Design review of a minibinder against phosphoribosyl-AMP cyclohydrolase

Target, a bacterial phosphoribosyl-AMP cyclohydrolase: MIVSHSHSDLAERYPPGSITQVVRWNDAGLVPVVTHDQRTGEVLMVAHANADALGRTLATSLATYFSRSRGGLWLKGTTSGDVQVVREVRVDCDGDVLLYLVEADGPACHTGRRSCFSWRVDDDASVHCDRPVLARMISSLLSPESPS

Starting binder, 72 residues: QADLLLNYEEVRAMYRRFRRMLRRAYLRMRRENPGASAAALRRRFKRYVRRAFRRFIQRIEERAERRRRRAQ

Modelled complex:
């Protein structure tokens, strides 16, 4: 069932298969995605998805994004093996942001940190990084002890 | 949740099993190449992982596709 076109707020229910019509894609056919660590609740990264990326995410439970600078569709972890297994996808109250709740053992950030939000703005407006670089999947597999 | 074709627990289990298989493959590669440097083993293992991971993703996508066809 199609909910009325009230300007920003979503209805409380939509039938199966409606998600592409529920999402308010921007002019480039994209929506922002906020990705949360399901274990800690930490925000890991913000990226974008188009309809194809969202559809792949829903079909496979593997977080997939879209970025022109990365050559289009981007399944997180394709190069490093550090995938984000999606437990839940949510859409915000007016349909223009997605939330991916994920399990991720490795870093989400290209800097090697768990989260891209590793730089703190302090009370005096100074900025510093307070998060460590983590082992990527391949490095963990090479160690004498495998993490479980 | 309503539109997930392969659920979280299933895919999580597949991925963890895949990682264990990769670890076993590395240990075998190391045993079979005792004279290789750590850097050479790492490069060889990275190439193996890249190929294995592409196949892993293909299997997941094919499984999802088969389920979509049955749901249609």
């Amino acid at each position: 069932m199609i909910v009325s076109h009230s300007h920003s707020d979503l209805a409380e229910r939509y039938p199966p298969g409606s998600i592409t019509q529920v999402v308010r894609w921007n002019d480039a056919g994209l929506v922002p995605v906020v990705t949360h660590d399901q274990r800690t609740g930490e925000v890991l990264m913000v990226a974008h998805a188009n309809a194809d990326a969202l559809g792949r995410t829903l079909a496979t439970s593997l977080a997939t994004y879209f970025s022109r600078s990365r050559g289009g569709l981007w399944l997180k972890g394709t190069t490093s093996g550090d995938v984000q297994v999606v437990r839940e996808v949510r859409v915000d109250c007016d349909g223009d942001v997605l939330l991916y709740l994920v399990e991720a053992d490795g870093p989400a950030c290209h800097t090697g940190r768990r989260s891209c939000f590793s730089w703190r703005v302090d009370d005096d407006a100074s900025v510093h990084c307070d998060r460590p670089v983590l082992a990527r999947m391949i490095s963990s597999l090479l160690s004498p002890e495998s993490p479980s | 949740q309503a539109d997930l074709l392969l659920n979280y627990e299933e895919v999580r289990a597949m991925y963890r099993r895949f990682r264990r298989m990769l670890r076993r493959a590395y240990l075998r590669m190391r045993r079979e190449n005792p004279g290789a440097s750590a850097a050479a083993l790492r490069r060889r293992f990275k190439r193996y992982v890249r190929r294995a991971f592409r196949r892993f993703i293909q299997r997941i996508e094919e499984r999802a596709e088969r389920r979509r066809r049955r749901a249609q």

The target site comprised a helix and loop around R56–L62, the L75–R87 stretch, acidic E103 and D105, and a hydrophobic helical patch at M137–L142. The binder covered it with an N-terminal loop and two helices. All structures and binding outcomes here were computed, not measured. Each round mutated the incumbent, the best binder so far, and was compared with it.

Round 1. Y15F and R23F, both in helix 1, ranked lower. F15 kept the contacts with target V83 and M137 but lacked the hydroxyl that had bonded to the G81 backbone. F23 traded hydrogen bonds to the target's L141 and S143 backbone for contact with P147. Either polar loss could explain the drop.

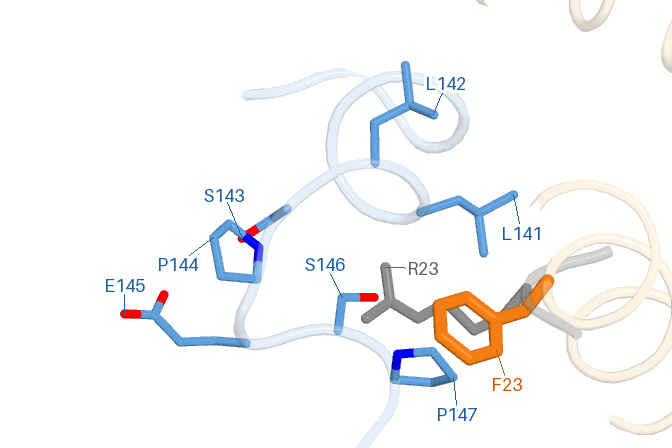
R23F beside target L141–P147, with the old side chain gray, the new one orange and target residues blue. Throughout, dashed lines are the polar contacts of just the one model drawn; the text follows the consensus of the predictions, so the two can differ.

Round 2. V11Y with R23Q, again in helix 1, ranked far lower. The complex could not be modelled reliably, leaving no new contacts to read. V11 had nestled against target S61, L62 and V85, where tyrosine may be too large, and glutamine may fall short of arginine's backbone partners.

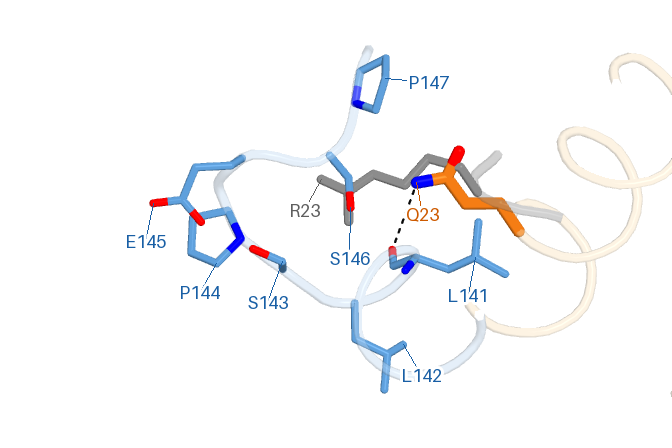
R23Q beside target L141–P147.

Round 3. L22F and Y26L, late in helix 1, were predicted to weaken binding. Position 22 still met target M137 and L141, and position 26 still met L142. Neighboring binder R23, however, lost its hydrogen bonds, suggesting that the new shapes shifted this end of the helix.

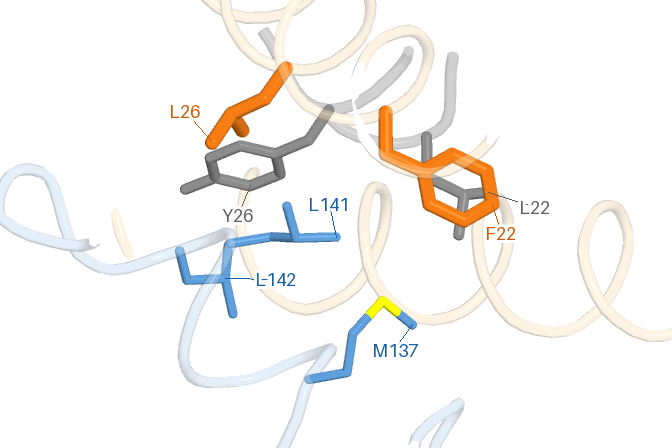
L22F and Y26L with target M137, L141 and L142.

Round 4. F53S, in helix 2, ranked higher and was carried forward. The ring had lain against target G77, T78, G81 and V83, whereas serine hydrogen-bonded to the G81 backbone. Binder Y15 switched its bond from G81 to D105 and gained contact with V85. A small polar residue probably suited the exposed backbone of this glycine-rich loop better than a bulky ring.

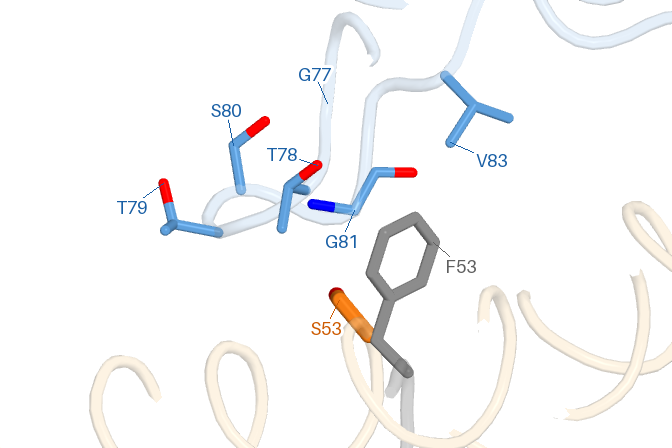
F53S against target G77–G81 and V83.

Round 5. Y15P and L22I, in helix 1, were predicted to be strongly deleterious. No dependable binding mode emerged. Y15 had contacted target V83, V85 and D105, and L22 had covered M137 and L141. Proline disrupts helices and was the likelier cause, though the pair could not establish that.

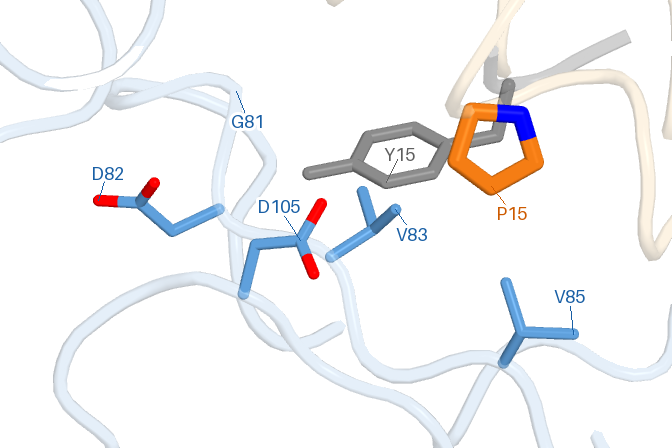
Y15P near target V83, V85 and D105.

Round 6. R23K in helix 1 and I57M in helix 2 ranked far lower. Lysine still touched target L141 but lost arginine's bond to its backbone. Methionine kept L75 and T78 while exchanging V83 for G77. Binder R19 also left L141, and Y26 left I138, so a looser hold on the hydrophobic patch may have contributed.

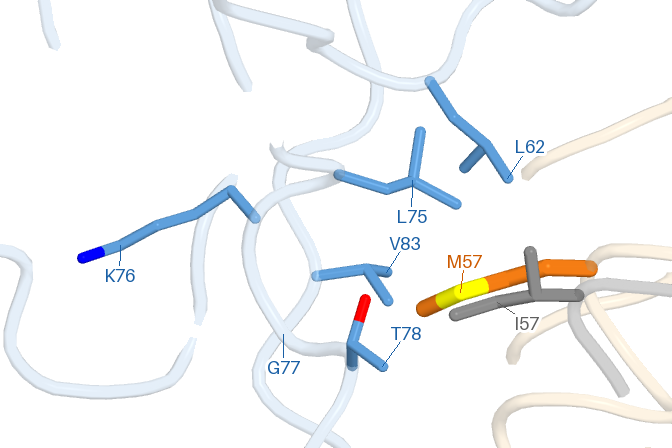
I57M among target L75, G77, T78 and V83.

Round 7. L22Y in helix 1, paired with R54T in helix 2, was predicted to weaken binding greatly. Tyrosine retained target M137 but lost L141, and binder Y15 lost its bond to D105. Position 54 only grazed T78 before and after, which pointed tentatively to the larger, more polar ring fitting the hydrophobic patch poorly.

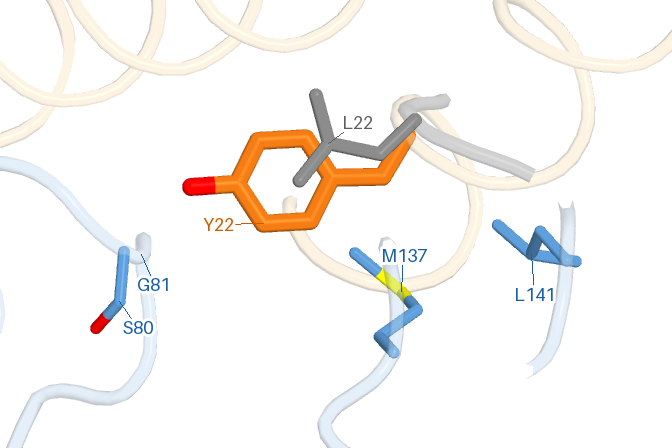
L22Y near target M137 and L141.

Round 8. Y8F in helix 1 and I57V in helix 2 were predicted to be beneficial, and both joined the incumbent. F8 kept target V85–R87 and replaced a hydrogen bond to E103 with packing. V57 retained L75 and T78 but released V83. Binder S53 gained T79, R54 formed a main-chain hydrogen bond with T78, and Y15 returned from D105 to G81. Valine may have let helix 2 settle closer to the loop, although neither mutation was tested alone.

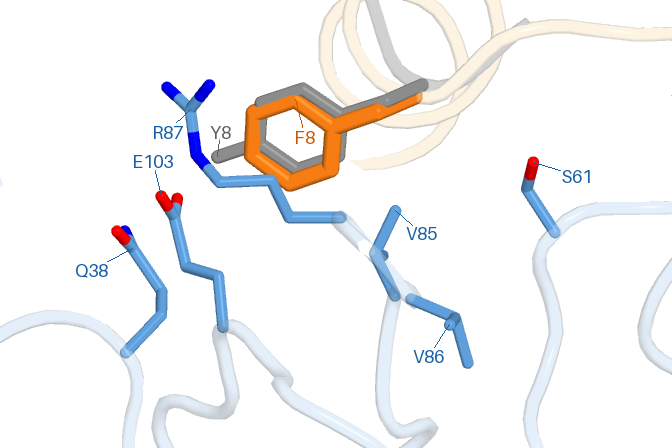
Y8F beside target V85, V86, R87 and E103.

Round 9. R42E, in helix 2, was predicted to be neutral and was not kept. Arginine had only brushed target I138, while glutamate rested against it and formed a salt bridge with R136. The charge match brought no evident gain, perhaps because solvent-exposed ion pairs contribute little.

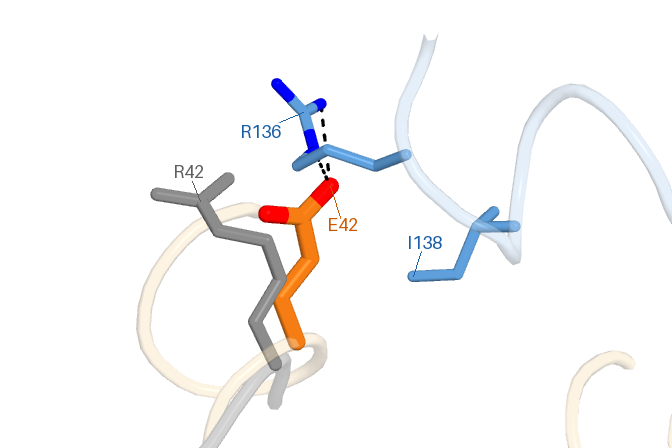
R42E with target R136 and I138.

Round 10. L5N in the N-terminal loop and R12L in helix 1 left the ranking about level, so the incumbent stayed. N5 kept target A59 and added a hydrogen bond to the L58 backbone. L12 gave up the E103 salt bridge but touched both E103 and V85, and binder R19 gained a bridge to D82. Gains and losses may have cancelled.

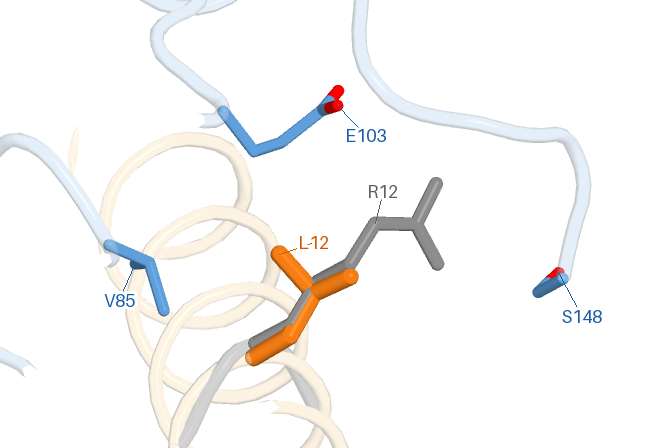
R12L beside target V85 and E103.

Round 11. Y15P, alone in helix 1, ranked far lower. The binder again had no reliable placement, so this mutation was sufficient to account for round 5. Proline removed the ring that covered target V83 and V85 and the hydroxyl bonded to G81, and probably distorted the helix as well.

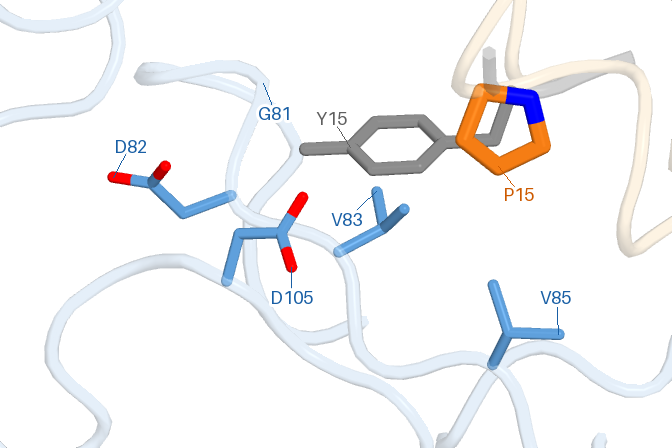
Y15P near target G81, V83 and V85.

Round 12. R54K and R68F, both in helix 2, made little difference to the ranking and were dropped. K54 preserved the main-chain bond to target T78, which needs no particular side chain, and added some packing there. R68 had merely skimmed A59, and F68 found no consistent partner.

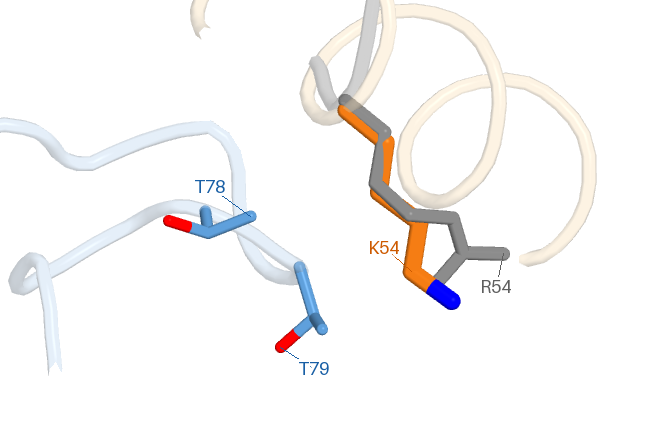
R54K beside target T78 and T79.

Round 13. A2G in the N-terminal loop and F56W in helix 2 were predicted to be neutral, leaving the incumbent in place. Glycine lost faint contacts with target I19 and L58. Tryptophan reached L62 and V83, which phenylalanine had not steadily engaged. The contacts did not explain why this added coverage brought no net benefit.

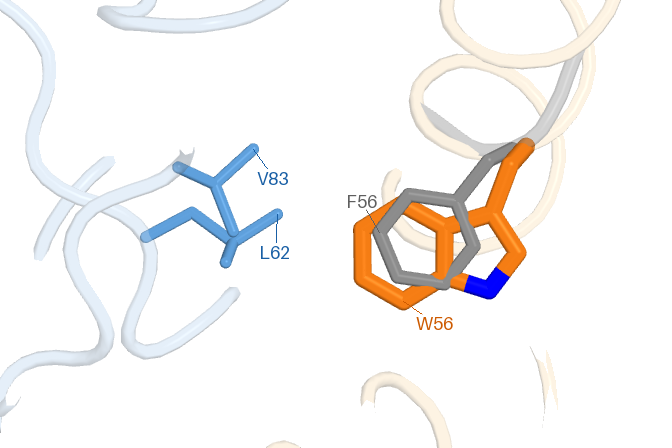
F56W with target L62 and V83.

Round 14. R19V in helix 1 and R54S in helix 2 ranked lower. Valine exchanged a salt bridge with target D105 for contact with M137. Serine kept the main-chain bond to T78, making the lost charge pair the more plausible cause.

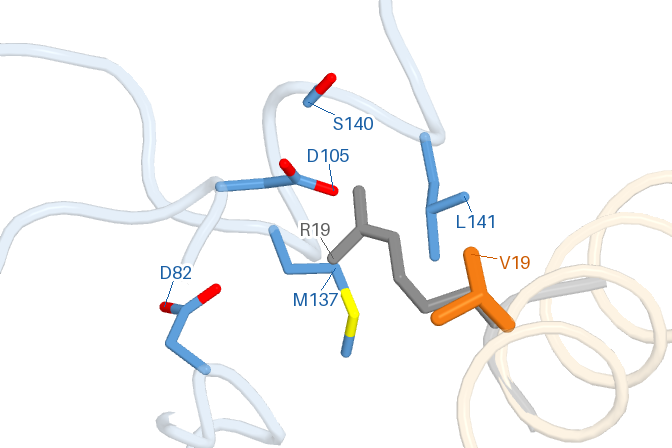
R19V near target D105 and M137.

Round 15. L5I in the N-terminal loop and R42H in helix 2 ranked about the same and were not retained. Isoleucine met target A59 as leucine had, and histidine made fuller contact with I138 than arginine. Both positions appeared tolerant.

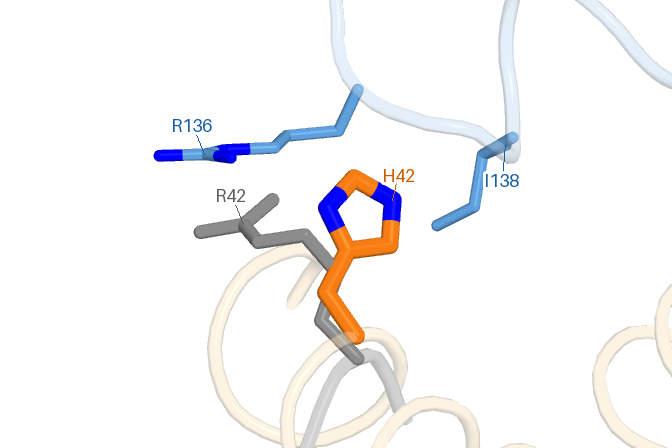
R42H beside target R136 and I138.

Round 16. R12Y in helix 1 and E61I in helix 2 were predicted to strengthen binding, and both were kept. Each replaced a salt bridge with packing: Y12 against target V85 and E103, and I61 against R56. Binder F8 gained a backbone bond to S61, Y15 switched to D105, and R16 lost its E103 bridge. Burying more surface may have outweighed the ion pairs, but the credit could not be divided.

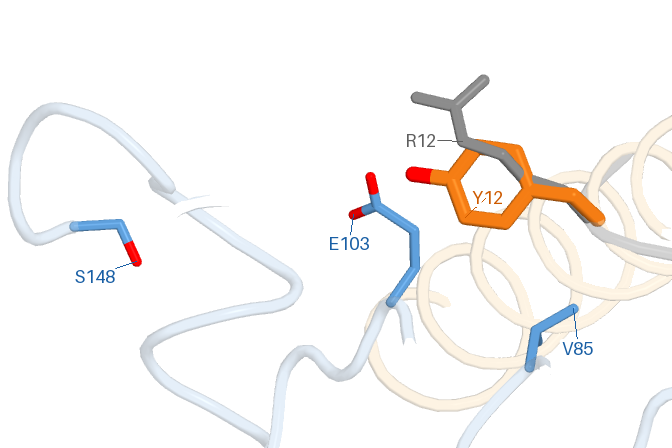
R12Y beside target V85 and E103.

The best design carried Y8F, R12Y, F53S, I57V and E61I. It ranked far higher than the start, with a confidently modelled interface.

Final binder: QADLLLNFEEVYAMYRRFRRMLRRAYLRMRRENPGASAAALRRRFKRYVRRASRRFVQRIIERAERRRRRAQ

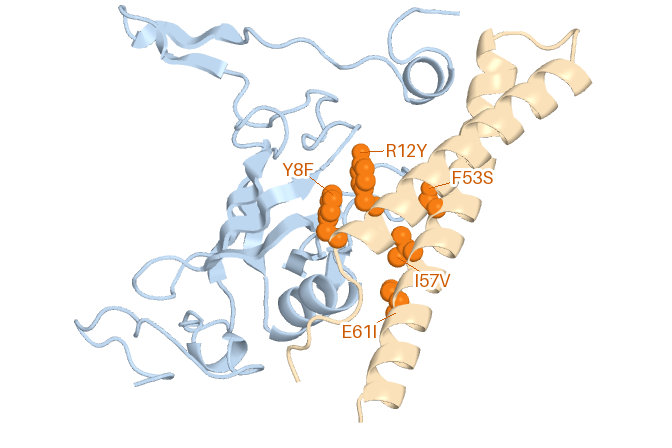
The final complex, with the target pale blue, the binder pale orange and side chains differing from the start as orange spheres.

Against this target, the predictions favored aromatic residues at binder positions 8 and 12 over target V85 and E103, valine at 11, and tyrosine at 15, able to bond to either G81 or D105. They favored keeping R19 for target D105, L22 and Y26 for the hydrophobic patch, and R23 for the L141 backbone. In helix 2, they preferred small, polar serine at 53 beside target G81, compact valine at 57 against L75 and T78, and isoleucine at 61 against R56. Apart from serine at 53, these side-chain preferences rested largely on paired mutations. Binder positions 5, 42 and 68 offered little leverage. The clearest thing to avoid was proline at 15; more tentatively, the predictions also disfavored rings at 11, 22 and 53, and replacing either R19 or R23.